# Designing a minibinder against a Mesorhizobium DUF559 domain

A phenylalanine on one strand of the target sits amid isoleucines and leucines, in a greasy patch that runs across to the neighbouring helices. The target is a DUF559 domain-containing protein from Mesorhizobium sp., and its partner is an 88-residue helical minibinder. All structures and outcomes here come from computation, and none has been measured.

Target sequence: MDLHIYPQHPVGKYRLDFAIPDKRIAIELDGHEYHKTKYQRTNDAKRDRWLYGQGWTVLRFTGTEIHQDLDRCLDEICTLVGVGRLNRPQK

Starting binder: MSEEERVLEREIERLRRMFEENLRKLEEYSGDKEVIEEVKRLMEETIRKARENILRAYAAAILVGQGVDNGFPAKSIKRILERALAPR

This is the structural model for those sequences.
């Protein structure tokens, strides 16, 4: 039917950048956050652990990876989007 | 029109809306107008080719959206689209 990817998807008190809810997969970008405080990093870790406890898998990219390993980032997202479309015929 | 084609058209329309929103955001914070015009052309090409590879089109749209939301330079957004359109 439709592709089951949702931008800005709410889960509990959090909002996921992109989600595949049927598979509990989220895609997050930490693009310019090498300037994060220790407090922000702790809150991110608590968020990730909570999502894990709810059965979510989070794919997180950094801005460095996008600038320096872009083809891999694209390939990994392609794979996750493909998982979200499970009803595709296989060859 | 088959059900499969109807689904694909909805996905392409969703992609178009994602790119339109992200182009608007990019135009708001970036002053590099020549690169932005190149980005616009690449977005149109991505939509044109989406039927051939919807997964790459979505991967491009997701990374572009996240890049724009994090204030990436227009040249970086352009590069994402170029690599998504490149043969593998």
């Amino acid at each position: 039917m439709d592709l089951h990817i949702y931008p800005q998807h709410p889960v509990g008190k959090y909002r996921l950048d992109f989600a595949i809810p049927d598979k509990r997969i989220a895609i997050e970008l930490d693009g310019h956050e090498y300037h994060k405080t220790k407090y922000q990093r702790t809150n991110d870790a608590k968020r990730d652990r909570w999502l894990y406890g709810q059965g979510w898998t989070v794919l997180r990219f950094t801005g460095t990876e996008i600038h320096q390993d872009l083809d891999r980032c694209l390939d990994e997202i392609c794979t996750l989007v493909g998982v979200g479309r499970l009803n595709r015929p296989q060859k | 029109m088959s059900e499969e084609e109807r689904v694909l058209e909805r996905e392409i329309e969703r992609l178009r809306r994602m790119f339109e929103e992200n182009l608007r955001k990019l135009e708001e914070y970036s002053g590099d107008k020549e690169v932005i015009e190149e980005v616009k052309r690449l977005m149109e090409e991505t939509i044109r080719k989406a039927r051939e590879n919807i997964l790459r089109a979505y991967a491009a749209a997701i990374l572009v959206g996240q890049g724009v939301d994090n204030g990436f330079p227009a040249k970086s957004i352009k590069r994402i689209l170029e690599r998504a359109l490149a043969p593998r």

The binder lays helix 3 across the patch, flanked by helices 1 and 4. Mutations are always in the binder, and each is made on the running best, initially the starting sequence.

## Design 1: p.Arg56His

Arg56, on helix 3, rests against target Leu74 and forms a salt bridge with Asp75. Following p.Arg56His, the binder is predicted to bind far less tightly. No reliable pose emerges. Histidine is shorter and mostly neutral, so it probably cannot keep the ion pair.

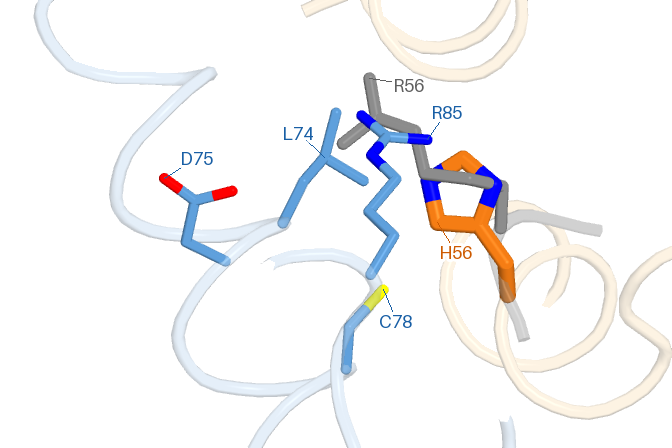
p.Arg56His near target Leu74, Asp75 and Cys78, with the old side chain gray, the new one orange and target residues blue. Throughout, dashed lines are the polar contacts of just the one model drawn; the discussion ignores those that don't recur across predictions.

## Design 2: p.Leu63Phe

Leu63, also on helix 3, nestles among target Ile66, Leu74 and Ile77. Consider p.Leu63Phe, which sharply worsens predicted binding. The binder cannot be placed with confidence, suggesting that a rigid ring overfills this hollow.

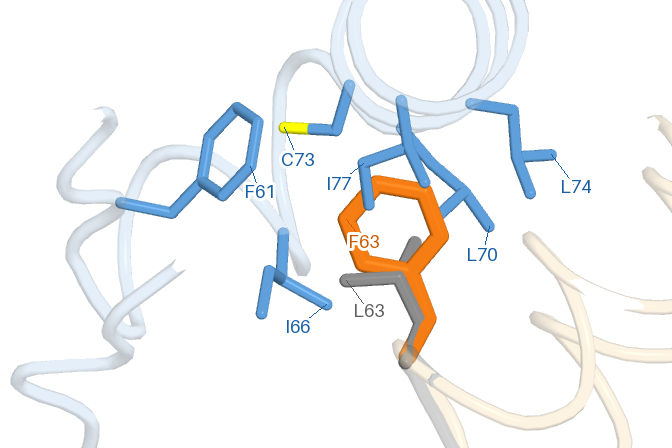
p.Leu63Phe, overlaid on the earlier pose, among target Ile66, Leu74 and Ile77.

## Design 3: p.Ile62Leu

Next door, Ile62 touches target Phe18, Ile27 and Ile77. The p.Ile62Leu variant shows reduced modelled binding. Leucine keeps Phe18 and reaches Leu29 but lets go of both isoleucines, and binder Glu11 loses its salt bridge to target Arg85. With size unchanged, the position of the branch seems to matter.

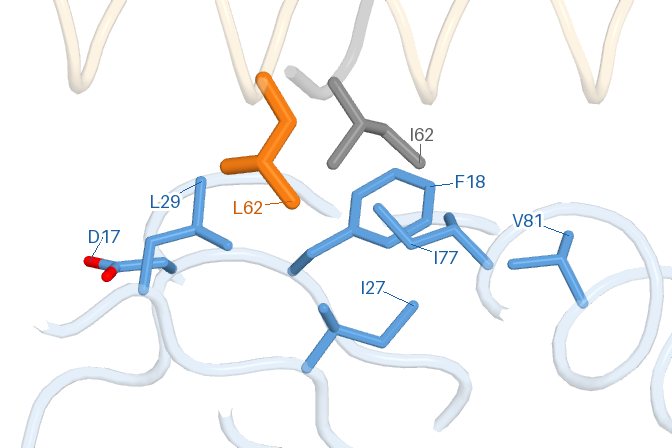
p.Ile62Leu with target Phe18, Ile27, Leu29 and Ile77.

## Design 4: p.Ala59Leu

Ala59 points its methyl group from helix 3 at target Ile77. With p.Ala59Leu, computed binding comes out much weaker than for the running best. The complex is left uncertain; the helices may lie too close to admit leucine.

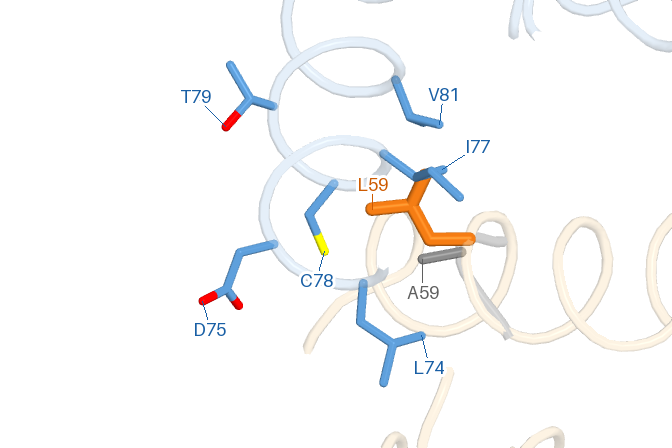
p.Ala59Leu, overlaid on the earlier pose, near target Leu74, Ile77 and Cys78.

## Design 5: p.Phe72Gln

Phe72, in the loop after helix 3, covers target Ile66 and His67. For the complex, p.Phe72Gln is predicted to be a strongly affinity-reducing change. No dependable arrangement is found. A flexible polar amide is presumably a poor substitute for the ring's broad nonpolar face.

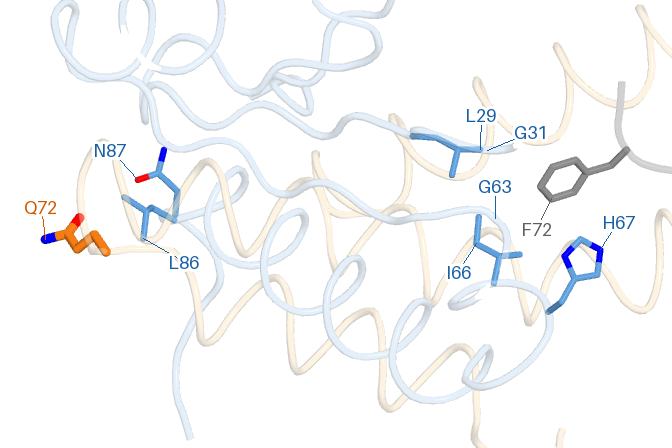
p.Phe72Gln, overlaid on the earlier pose, beside target Leu29, Ile66 and His67.

## Design 6: p.Glu11Phe

Glu11, on helix 1, pairs with target Arg85. What p.Glu11Phe produces is much weaker predicted binding, without a trustworthy pose. Phenylalanine removes the charge, but it also adds bulk and cannot hydrogen bond, so the salt bridge need not be the explanation.

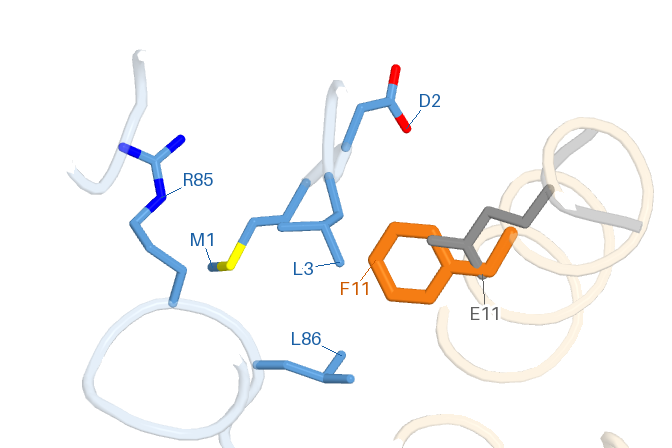
p.Glu11Phe near target Met1, Asp2, Leu3 and Arg85.

## Design 7: p.Met18Gln

Further along helix 1, Met18 leans on target Phe18. Following p.Met18Gln, the binder is expected to hold the target less tightly. Glutamine leaves the ring and only grazes target Pro7, probably because its amide suits this greasy surface less well than methionine's thioether.

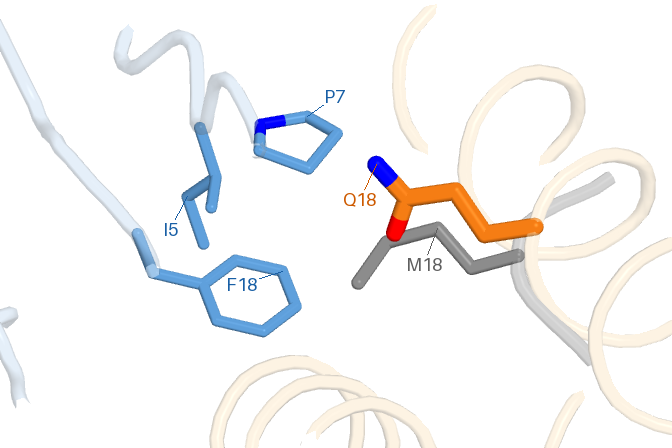
p.Met18Gln with target Ile5, Pro7 and Phe18.

## Design 8: p.Leu63Val

Back on helix 3, Leu63 fills the space between target Ile66, Leu74 and Ile77. Consider p.Leu63Val, which greatly worsens computed binding and yields no convincing complex. Valine likely falls short where phenylalanine was too large, and it also favors helices less than leucine does.

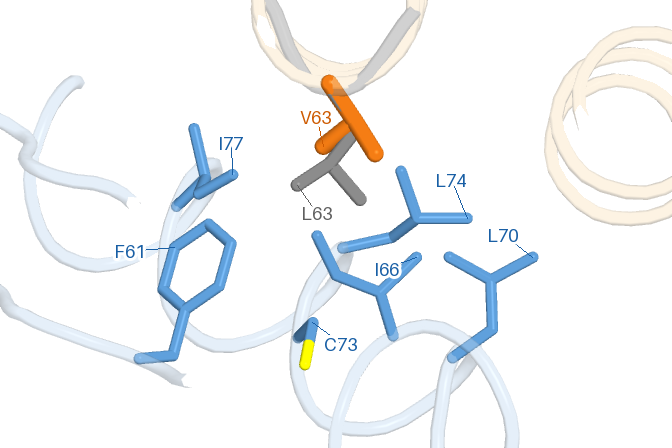
p.Leu63Val among target Ile66, Leu74 and Ile77.

## Design 9: p.Gln66Leu

Gln66, late in helix 3, lies against target Phe18 and Leu29 and hydrogen bonds to the Ile27 backbone. The p.Gln66Leu variant shows greatly improved predicted binding and becomes the running best.

Leucine gives up the hydrogen bond, keeps Phe18 and Leu29, and adds contact with target Asp17 and Glu28. Nonpolar packing here apparently outweighs a bond whose amide must first shed water. Helix 1 also engages more fully: Val7 meets target Asp2, and Arg14 gains a salt bridge to Asp2 and a hydrogen bond to His4.

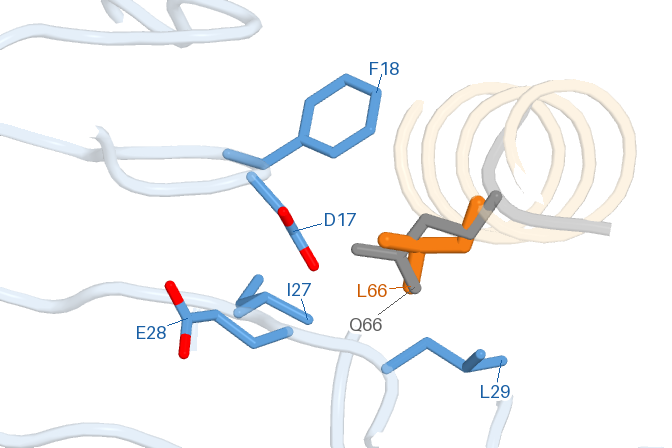
p.Gln66Leu with target Asp17, Phe18, Ile27, Glu28 and Leu29.

## Design 10: p.Leu63Glu

In the new background, Leu63 still occupies the hollow by target Ile66, Leu74 and Ile77. With p.Leu63Glu, modelled binding comes out far weaker than for the running best. No credible pose remains, as one would expect from burying a carboxylate among hydrocarbons.

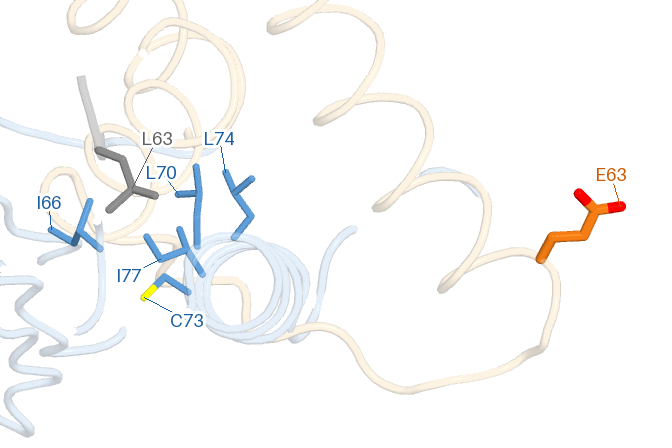
p.Leu63Glu, overlaid on the earlier pose, among target Ile66, Leu74 and Ile77.

## Design 11: p.Leu55Met

Leu55, earlier in helix 3, contacts target Val81 and Gly82. In the modelled complex, p.Leu55Met is roughly affinity-neutral and is not kept. Methionine retains Val81 and trades Gly82 for Cys78, while binder Arg14 loses its bond to target His4. Either hydrophobic side chain seems to serve.

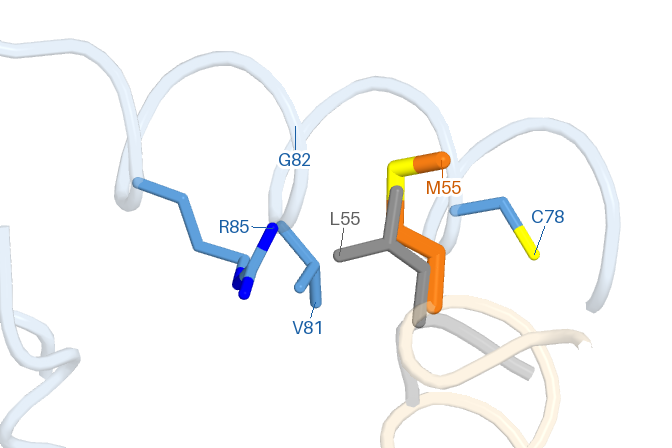
p.Leu55Met beside target Cys78, Val81 and Gly82.

## Design 12: p.Ala60His

Ala60, on helix 3, just brushes target Leu74. What p.Ala60His produces is far weaker computed binding. Histidine does settle against Leu74, but binder Arg56 slips off target Cys78 and binder Ser76 loses its hydrogen bond to target His67. The added bulk may nudge neighbouring contacts out of place.

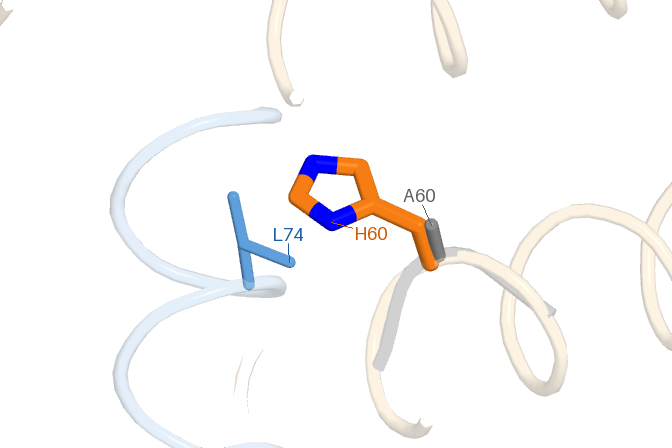
p.Ala60His next to target Leu74.

## Design 13: p.Ser76Leu

Ser76, on helix 4, touches and hydrogen bonds to target His67. Following p.Ser76Leu, the binder is predicted to bind about as tightly as the running best, which stands. Leucine lies against target Ile66 and His67, plausibly offsetting both the lost bond and the loss of binder Phe72's contact with His67.

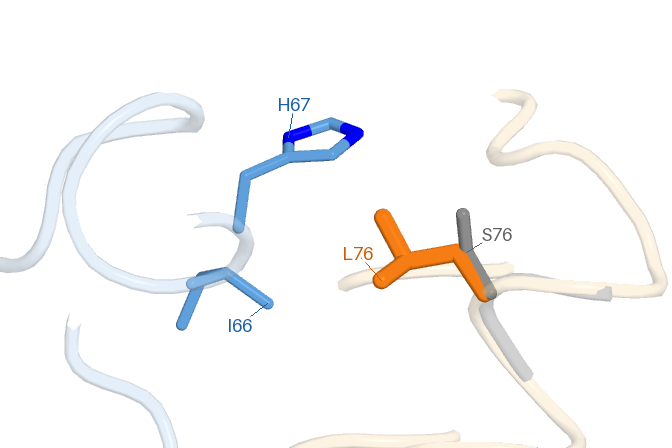
p.Ser76Leu with target Ile66 and His67.

## Design 14: p.Ala59Leu

Ala59 still faces target Ile77, now in a binder carrying Leu66. Consider p.Ala59Leu here, which severely worsens predicted binding. The pose is again unreliable, reinforcing the inference that there is little room at this position.

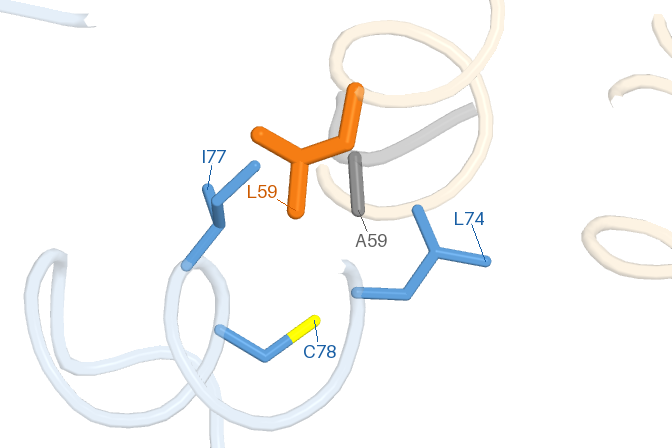
p.Ala59Leu near target Leu74, Ile77 and Cys78.

## Design 15: p.Arg79Tyr

Arg79, on helix 4, lies along target Leu70. The p.Arg79Tyr variant shows essentially unchanged computed binding and is not carried forward. Tyrosine covers the same leucine, suggesting that arginine contributes its hydrocarbon stalk more than its charge.

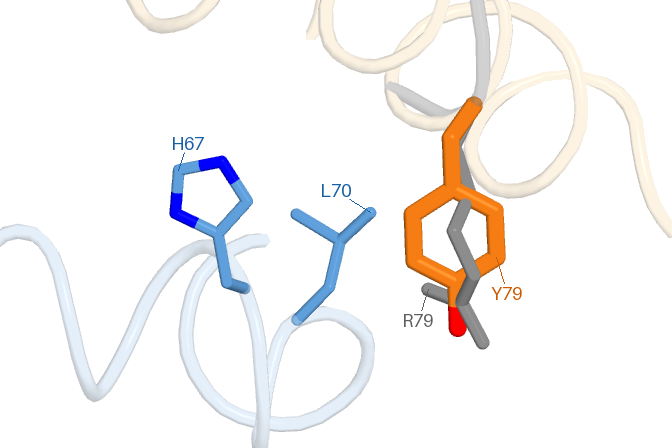
p.Arg79Tyr beside target His67 and Leu70.

## Design 16: p.Ile62Phe

In the running best, Ile62 contacts target Ile5, Phe18, Ile27 and Ile77. With p.Ile62Phe, predicted binding comes out weaker. The ring keeps all these partners and adds target Ile20, so the contacts do not explain the decline. Taken with the leucine result, it suggests a preference for isoleucine's shape.

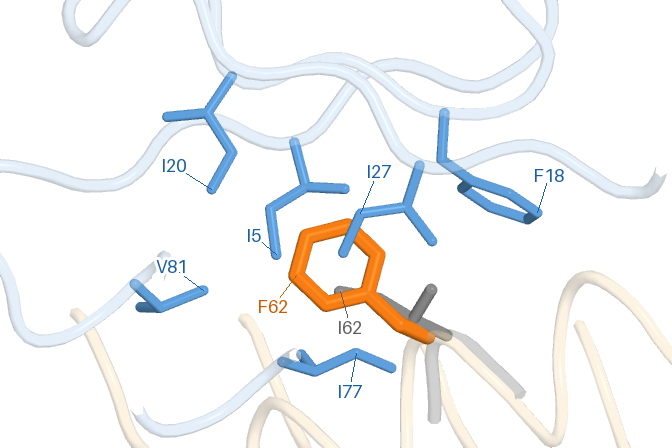
p.Ile62Phe among target Ile5, Phe18, Ile20, Ile27 and Ile77.

## Design 17: p.Glu11Asn

Glu11 now hydrogen bonds to the backbone of target Leu3 as well as pairing with Arg85. For the complex, p.Glu11Asn is a predicted affinity-enhancing change, and it joins Leu66 in the running best.

Asparagine gives up the salt bridge but bonds to the backbones of both target Met1 and Leu3, while binder Leu63 picks up target Phe61. Its amide can donate as well as accept hydrogen bonds, which likely suits this exposed backbone. Phenylalanine's poor showing here thus probably reflects its bulk and lack of polar groups more than the missing charge.

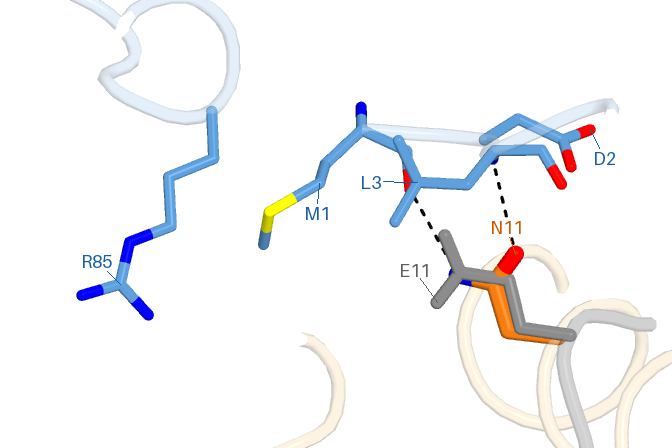
p.Glu11Asn with target Met1, Asp2, Leu3 and Arg85.

## Design 18: p.Tyr58Phe

Tyr58, on helix 3, rests on target Leu3 and Ile5 and hydrogen bonds to the Leu3 backbone. What p.Tyr58Phe produces is virtually unaltered modelled binding, so tyrosine stays. The ring keeps both contacts, and the hydroxyl appears dispensable.

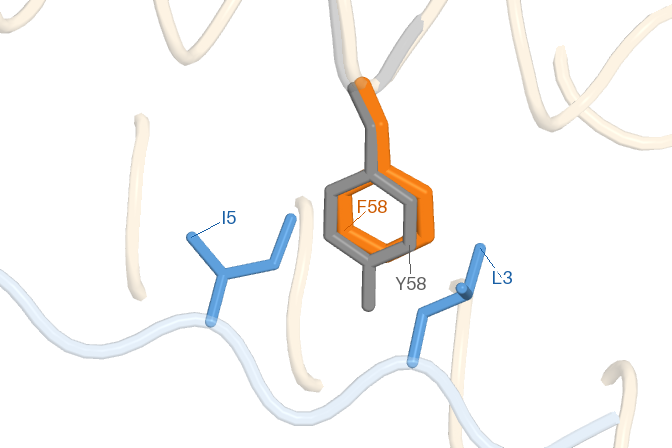
p.Tyr58Phe against target Leu3 and Ile5.

## Design 19: p.Arg14His

Arg14, on helix 1, forms a salt bridge with target Asp2 and both touches and hydrogen bonds to His4. Following p.Arg14His, the binder is expected to bind less tightly. Histidine turns to target Ile5, touching it and bonding to its backbone, which apparently does not repay the loss of arginine's reach and charge.

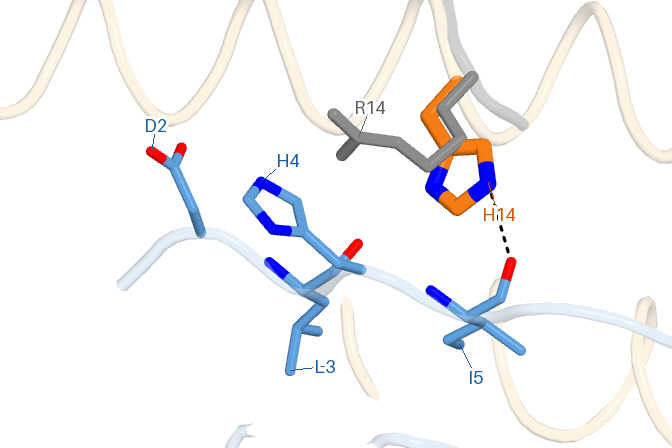
p.Arg14His near target Asp2, Leu3, His4 and Ile5.

## The overall best

Design 17, carrying p.Glu11Asn + p.Gln66Leu, is the best of the run. It is predicted to bind far better than the starting binder, with a confidently modelled interface.

Final binder: MSEEERVLERNIERLRRMFEENLRKLEEYSGDKEVIEEVKRLMEETIRKARENILRAYAAAILVGLGVDNGFPAKSIKRILERALAPR

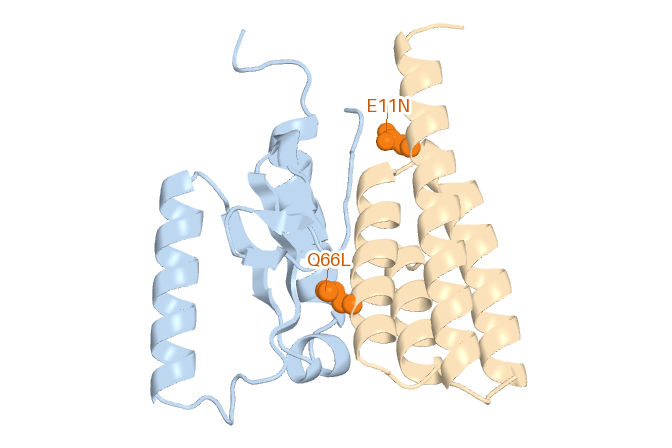
The whole final complex, with the target pale blue, the binder pale orange and the side chains of p.Glu11Asn + p.Gln66Leu as orange spheres.

## What this target wants

The predictions favor a closely fitted hydrophobic face on binder helix 3: leucine at 66 over target Phe18 and Leu29, isoleucine at 62 against Phe18 and Ile27, and leucine at 63 among Ile66, Leu74 and Ile77. Alanine at binder positions 59 and 60 appears to let the helices sit close, while binder Met18 and Phe72 extend the nonpolar cover.

Around the rim, they favor arginines at binder positions 14 and 56, facing target Asp2 and Asp75, and a short amide at 11 for the target's N-terminal backbone. There is latitude at binder positions 55, 58, 76 and 79, which tolerate methionine, phenylalanine, leucine and tyrosine respectively.

They argue against bulk at binder positions 11, 59 and 60, changes of shape at 62 and 63, buried charge at 63, glutamine at 18, 66 or 72, and histidine in place of the arginines at 14 and 56.